The target was a YgiT-type zinc finger protein from Enterococcus.

Target sequence: MYCANCKKEMKDSTTKMEAPGKESTVEVVNIPSSICPNCEAQVVDSITAALVYKSAKKCKEATLDFDKLSGIGIMAGKLSK

Starting antibody Fv, each chain numbered sequentially: VH: QVQLVQSGAEVKKPGSSVKVSCKASGGSIYSFVISWVRQAPGQGLEWMGWILLMLGKTNYAQKFQGRVIITADESSNTAYMELNSLKSEDTAVYYCAKVHSEFYSVNSVFIIHSMEIWGQGTMVTVSS VL: DIVLTQTPLSLPVSLGDQASISCRSSQSLLDSNGNNNLHWYLQKPGQSPKLLIYKVSNRASGVPDRFSGSGSGTDFTLKISRVEAEDLGVYFCSQLDESYPSTFGAGTKLELK

The predicted pose of the binder on its target:
Amino acid sequence: MYCANCKKEMKDSTTKMEAPGKESTVEVVNIPSSICPNCEAQVVDSITAALVYKSAKKCKEATLDFDKLSGIGIMAGKLSK
Amino acid sequence: QVQLVQSGAEVKKPGSSVKVSCKASGGSIYSFVISWVRQAPGQGLEWMGWILLMLGKTNYAQKFQGRVIITADESSNTAYMELNSLKSEDTAVYYCAKVHSEFYSVNSVFIIHSMEIWGQGTMVTVSS
Amino acid sequence: DIVLTQTPLSLPVSLGDQASISCRSSQSLLDSNGNNNLHWYLQKPGQSPKLLIYKVSNRASGVPDRFSGSGSGTDFTLKISRVEAEDLGVYFCSQLDESYPSTFGAGTKLELK
């Protein structure tokens, strides 16, 4: 994956996002991402973002670890490294 | 690969409404930004609005505010555009398009780019 | 709304010619992140528009390298180094940003002399 502005090949990374939870906002951590080595932008693909938002909806806790998800069945076995 | 297939052509009378469907395959519409664009015969392209179901967000062109309703249904993987109070000037081909989008985690920035995949178009004719 | 002005509106060519299409914006398309959110589409007769160039200079998948885009701020250009028959049709520039209503230029018809 290449950064559209910097034209540099992006690196694998992890990030965090906030999403609406069952009762309050949930911070989802350890989300797979791509980072631009030049501008340091971190991008989350749409399949991963969908898993974040769907999983957070069911969560009552303030924090949800993406690495610990049992998945929603769509892409559970295809998340990277 | 993502594809968008639209409902068939329609003929409508002035004052009525039309609802065009756009069924996605090769991915979930839940995370897609779906934009609607129309083209009157022999004319250019005119943006109408977009929806992102995942964030519960819609955005409408001012010209269509109050007349257009854009919705999506995850269970059928289908987006819809409803245009009300039809006039002869609304005669056009209506397109849906998937917009390329990126979700930036820093500052929680959602960025949209270009209409990368287009449906085949739906001709709507408004005549008395 | 941001107005995009394309010139020329009609561009007659012979196959093998170079072609150049201009798109001028009523205000700068350069955002605070350094992005110019200007895109090019090709629409052939009876077909849906297809993405050609995104963010000024990035070719969409499958687009030949004879297509190139350039520009910044308010002035943008699409160039075709050697026009082929499959390149004939109407070219639209467009801006799309989450902060502004999307708009299109009026189109440039690339056609044989």

All structures and binding effects described here were computed, not measured.

## Variant 1

Changing heavy-chain tyrosine 30 to tryptophan and serine 105 to isoleucine was predicted to be severely damaging. Tyr30 had rested against target Ala50 and Lys54, while Ser105 hydrogen-bonded to target Thr15. Isoleucine lacks the hydroxyl for such a bond and tryptophan needs more room, but the variant had no reliable pose to show which mattered.

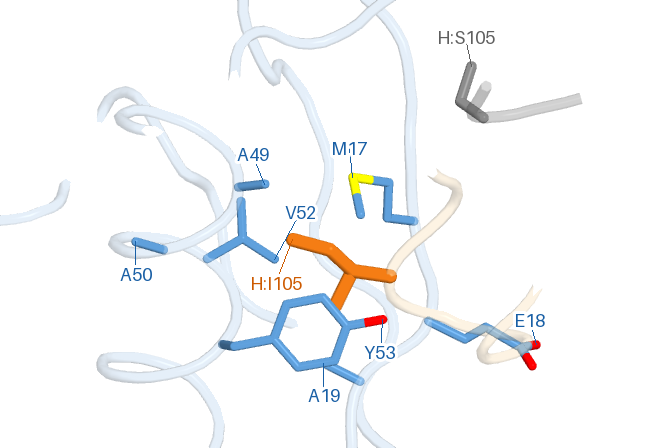
Heavy-chain serine 105 to isoleucine, overlaid on the earlier pose near target Met17, Ala49 and Tyr53, with the old side chain gray, the new one orange and target residues blue. Dashes in these pictures mark polar contacts in a single prediction; the description keeps to bonds found in a majority of the models.

## Variant 2

Heavy-chain leucine 55 to aspartate, in CDR-H2, was predicted to be damaging. Both side chains lay against target Tyr53, so the likely cost was placing a carboxylate where a hydrophobic group had covered the ring.

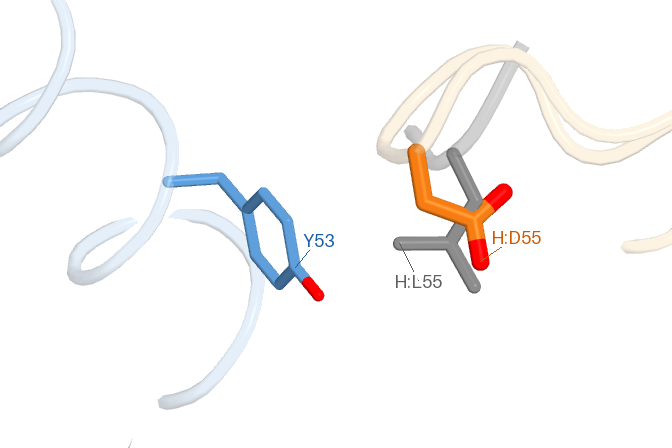
Heavy-chain leucine 55 to aspartate beside target Tyr53.

## Variant 3

Light-chain serine 102 to alanine was predicted to be tolerated, with little change. Neither residue made lasting contact with the target from this CDR-L3 position. The starting design remained the incumbent.

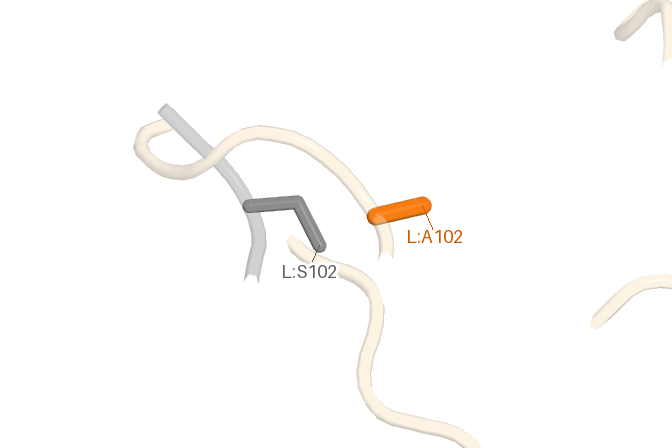
Light-chain serine 102 to alanine, with no target residue nearby.

## Variant 4

Pairing heavy-chain tyrosine 30 to phenylalanine with phenylalanine 103 to tryptophan was predicted to be damaging. Phe103, in CDR-H3, had packed against target Ser46 and Ala49 and formed a backbone hydrogen bond with Val44. A larger ring might have crowded that site, or the Tyr30 hydroxyl might have been missed. The new pose was too uncertain to say.

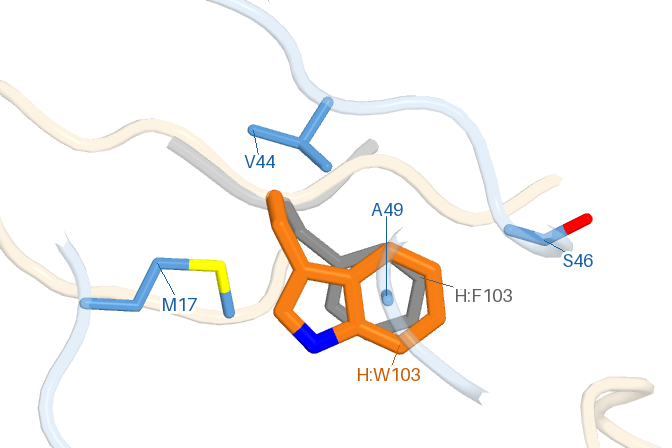
Heavy-chain phenylalanine 103 to tryptophan among target Met17, Val44, Ser46 and Ala49.

## Variant 5

Heavy-chain tyrosine 30 to leucine, with light-chain asparagine 35 to glutamine, was predicted to be highly damaging. No dependable pose emerged. Leucine removed the ring beside target Ala50 and Lys54, while the longer glutamine may have misplaced the amide that had hydrogen-bonded to target Asn5.

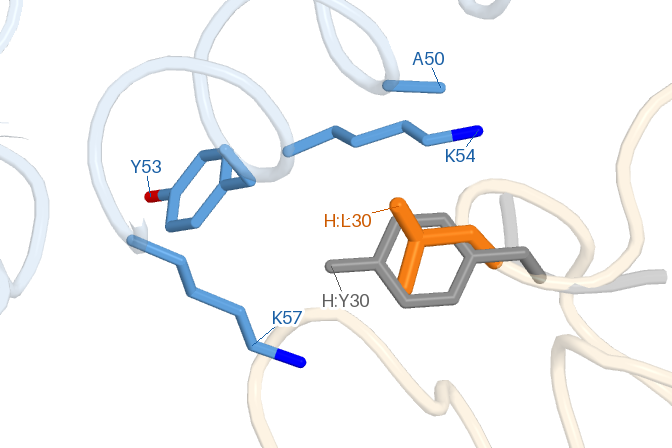
Heavy-chain tyrosine 30 to leucine near target Ala50, Tyr53, Lys54 and Lys57.

## Variant 6

For heavy-chain glutamate 102 to lysine and tyrosine 104 to histidine, the prediction was severely damaging. Both original residues had packed against target Val43, and Tyr104 also against Ala41. Charge reversal or a smaller, more polar ring could have disturbed this hydrophobic patch, though the variant could not be placed with confidence.

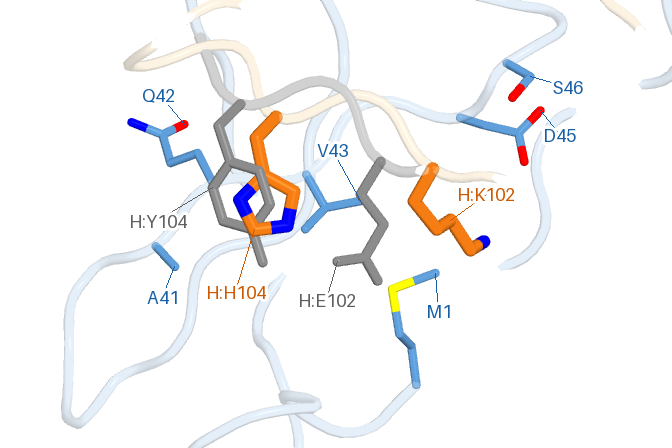
Heavy-chain glutamate 102 to lysine and tyrosine 104 to histidine near target Ala41, Gln42 and Val43.

## Variant 7

Heavy-chain valine 106 to lysine, with light-chain asparagine 33 to proline, was predicted to be advantageous, and this variant became the incumbent. Asn33 had only grazed target Asn5, and neither new residue held a stable contact here, so the contacts left the gain unexplained. Proline restricts the backbone and may have steadied CDR-L1.

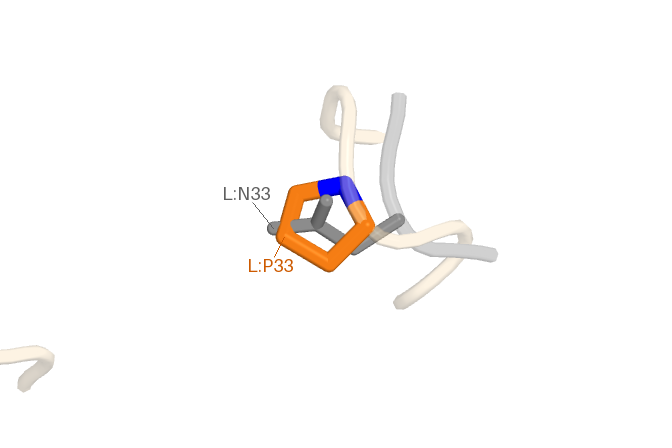
Light-chain asparagine 33 to proline, with no target residue nearby.

## Variant 8

Combining heavy-chain phenylalanine 103 to valine and light-chain asparagine 35 to serine was predicted to be damaging. Val103 kept the backbone bond to target Val44 and the packing on Ala49, but traded Ser46 for Met17. Ser35 scarcely reached target Asn5, losing the hydrogen bond. Either shorter side chain could have been responsible.

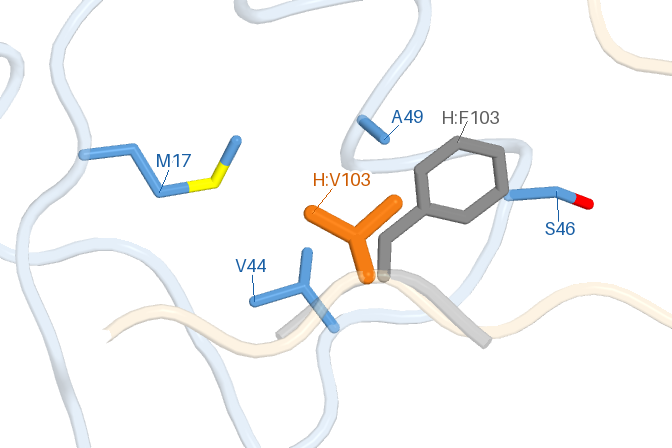
Heavy-chain phenylalanine 103 to valine among target Met17, Val44, Ser46 and Ala49.

## Variant 9

Heavy-chain isoleucine 111 to arginine and light-chain aspartate 97 to threonine were together predicted to be tolerated, leaving the incumbent in place. Neither position engaged the target before or after. Heavy-chain Ser108 lost a hydrogen bond to the backbone of target Glu18, at no evident net cost.

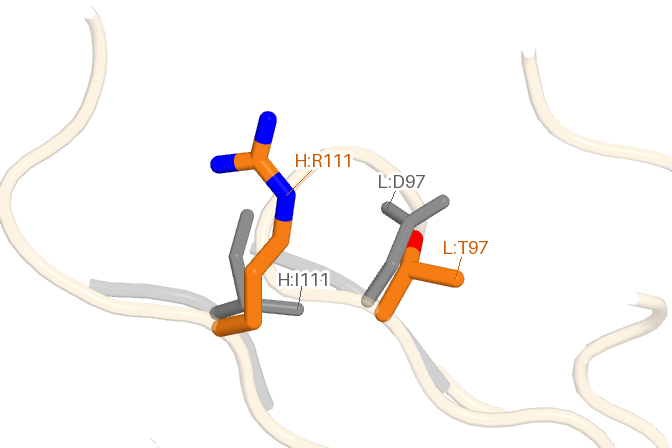
Heavy-chain isoleucine 111 to arginine and light-chain aspartate 97 to threonine, with no target residue nearby.

## Variant 10

Heavy-chain serine 31 to lysine plus serine 108 to aspartate was predicted to be very damaging. Ser31 had sat against target Ser46, where lysine might not fit. Ser108 had bonded to the Glu18 backbone, and aspartate cannot donate a side-chain hydrogen bond. Without a trustworthy pose, both explanations remained tentative.

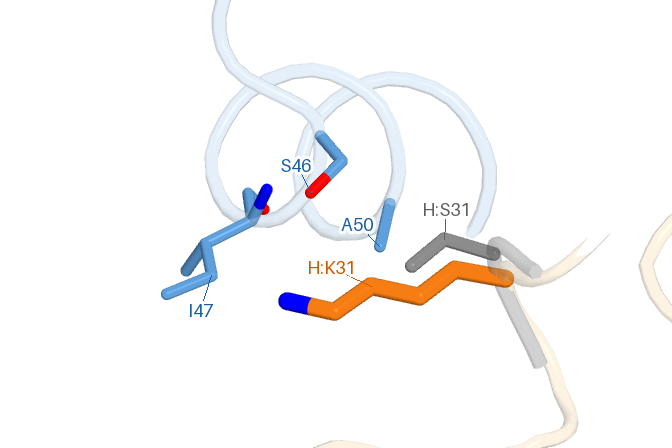
Heavy-chain serine 31 to lysine, overlaid on the earlier pose near target Ser46, Ile47 and Ala50.

## Variant 11

Heavy-chain lysine 57 to arginine was predicted to be tolerated but brought no clear gain, and was not kept. The edit preserved the charge at a CDR-H2 position with no persistent target contact.

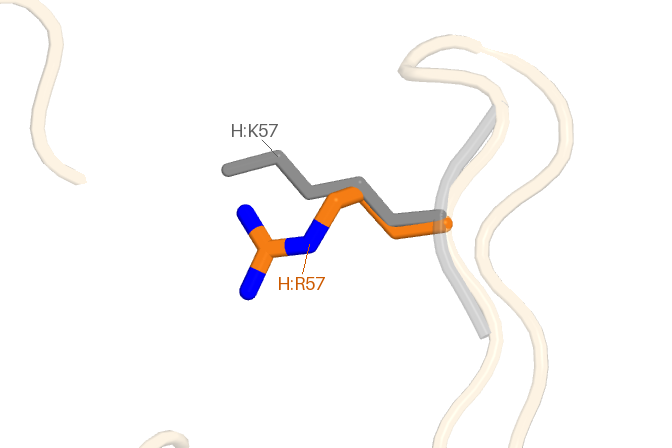
Heavy-chain lysine 57 to arginine, with no target residue nearby.

## Variant 12

Heavy-chain methionine 54 to phenylalanine, with light-chain serine 102 to alanine, was predicted to be advantageous and gave a new incumbent. The light-chain edit had been neutral alone, which pointed to Phe54. Like methionine, it packed against target Ala49, Ala50 and Tyr53, but a rigid ring probably suited the flat surface left by the alanines better.

The pose also shifted. Heavy-chain Phe103 moved from target Ser46 and Ala49 to Met17 and Val44, Ser31 left Ser46, and Ser105 gained a hydrogen bond to the Gln42 backbone.

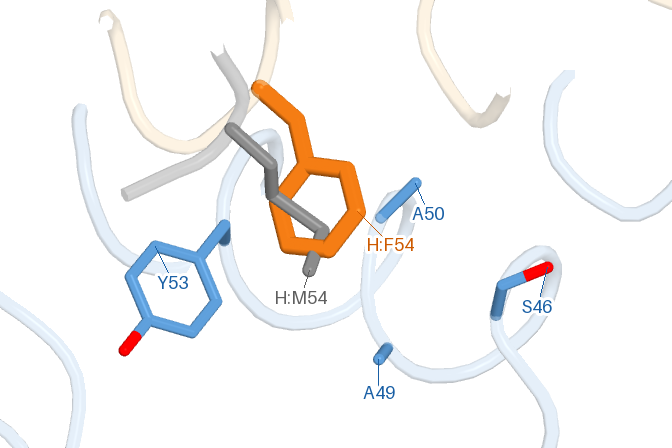
Heavy-chain methionine 54 to phenylalanine near target Ser46, Ala49, Ala50 and Tyr53.

## Variant 13

On its own, heavy-chain serine 108 to asparagine was predicted to be advantageous, and it was carried forward. Ser108 no longer had a regular target contact, and Asn108 made none. An effect on the shape of CDR-H3 was possible but unproven.

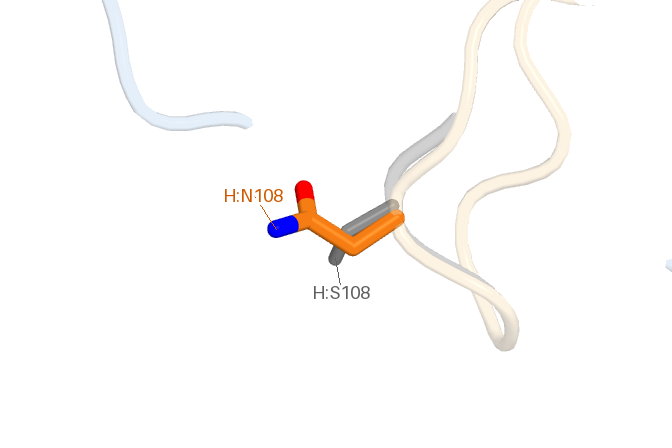
Heavy-chain serine 108 to asparagine, with no target residue nearby.

## Variant 14

Light-chain proline 33 to tyrosine and glutamate 98 to valine were jointly predicted to be severely damaging. Tyr33 merely brushed target Asn5, and position 98 stayed out of contact. The losses lay in CDR-H3: heavy-chain Ser105 gave up its added bond to target Gln42, and Lys106 lost the salt bridge and backbone hydrogen bond it had by then formed with target Glu40. This suggested that the light-chain loops helped position CDR-H3.

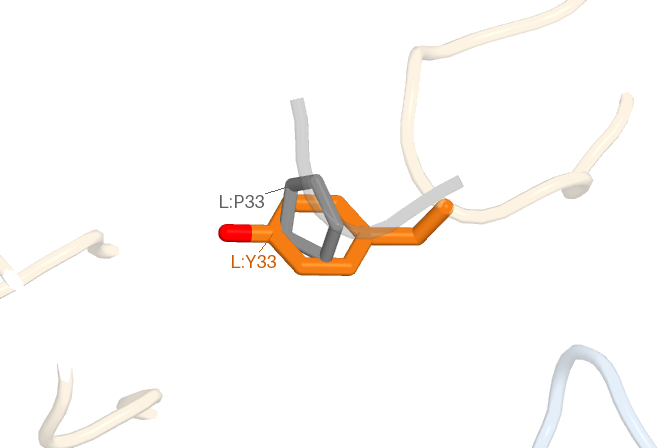
Light-chain proline 33 to tyrosine, with no target residue nearby.

## Variant 15

Heavy-chain tyrosine 104 to asparagine, alongside light-chain asparagine 58 to aspartate, was predicted to be highly damaging. The small, polar Asn104 only skimmed target Gln42 and Val43, where tyrosine had covered Ala41 and Val43. Asp58 turned a hydrogen bond with target Lys7 into a salt bridge but lost its hold on Ala4. Heavy-chain Lys106 again parted from target Glu40, and Phe103 from Val44 packing. The new charge pair apparently could not offset these losses.

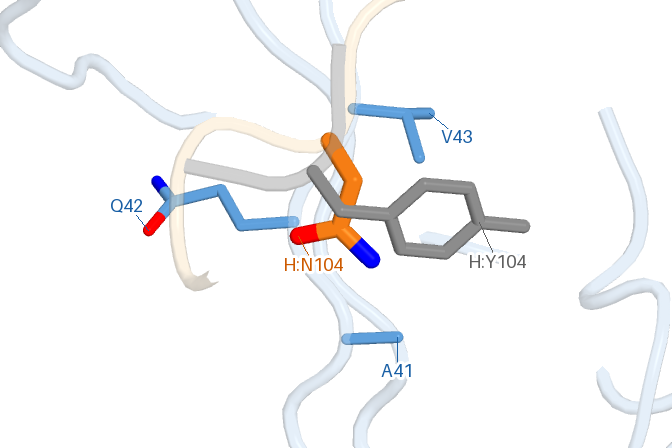
Heavy-chain tyrosine 104 to asparagine beside target Ala41, Gln42 and Val43.

## Variant 16

Heavy-chain tyrosine 30 to leucine, this time with light-chain glycine 34 to asparagine, was predicted to be strongly damaging. Leu30 still packed against target Ala50 and Lys54, while Asn34 lost glycine's faint contact with target Asn5. Heavy-chain Ser31 and Phe103 gained packing on the target helix, but Glu102, Ser105 and Lys106 lost contacts along the strand at Val43, Gln42 and Glu40. Either edit might have tilted the antibody.

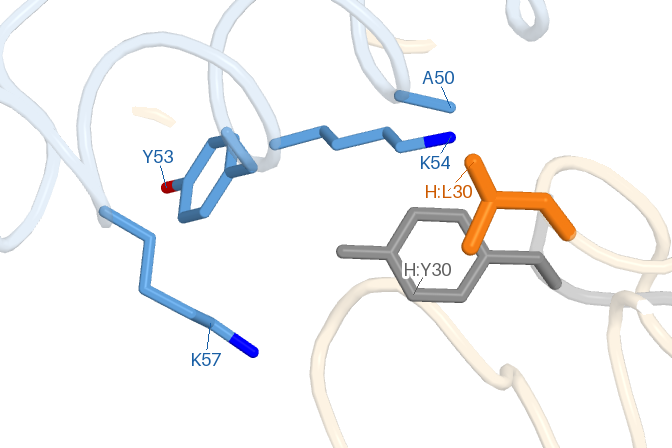
Heavy-chain tyrosine 30 to leucine near target Ala50, Tyr53, Lys54 and Lys57.

## The final design

Variant 13 was the best design, predicted to be highly advantageous relative to the start, with a confidently modelled interface. It carried heavy-chain Phe54, Lys106 and Asn108, and light-chain Pro33 and Ala102.

Final sequence: VH: QVQLVQSGAEVKKPGSSVKVSCKASGGSIYSFVISWVRQAPGQGLEWMGWILLFLGKTNYAQKFQGRVIITADESSNTAYMELNSLKSEDTAVYYCAKVHSEFYSKNNVFIIHSMEIWGQGTMVTVSS VL: DIVLTQTPLSLPVSLGDQASISCRSSQSLLDSPGNNNLHWYLQKPGQSPKLLIYKVSNRASGVPDRFSGSGSGTDFTLKISRVEAEDLGVYFCSQLDESYPATFGAGTKLELK

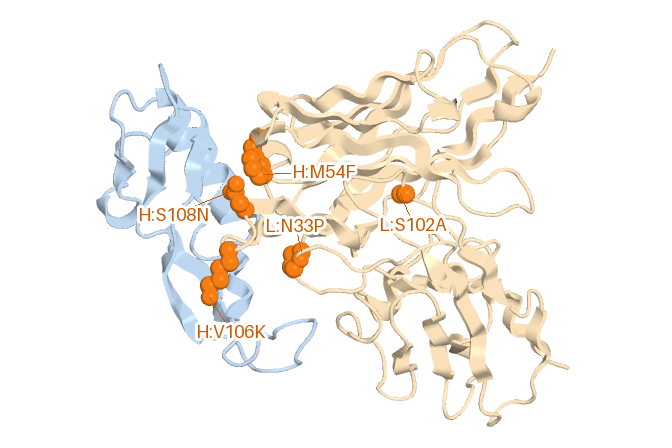
The final complex, with the target pale blue, the binder pale orange and side chains differing from the start as orange spheres.

## What the predictions favored

On the target helix, the predictions favored hydrophobic and aromatic cover for Ala49, Ala50 and Tyr53, supplied by heavy-chain Tyr30, Phe54, Leu55 and Phe110. Heavy-chain Glu74 added a salt bridge to target Lys54.

Along the target strands, they favored aromatic rings at heavy-chain 103 and 104, against Met17, Ala41, Val43 and Val44. A small hydroxyl side chain at 105 bonded to target Thr15 and Gln42, and a positive charge at 106 met Glu40. At the target's N-terminal loop, light-chain Ser57 and Asn58 offered neutral hydrogen-bonding groups to Lys7, with Asn58 also holding Ala4.

The clearest thing to avoid was aspartate at heavy-chain 55, against target Tyr53. The predictions also disfavored every variant replacing heavy-chain Tyr30, Phe103 or Tyr104, and those that loosened CDR-H3 from target Glu40, although paired edits left individual blame uncertain.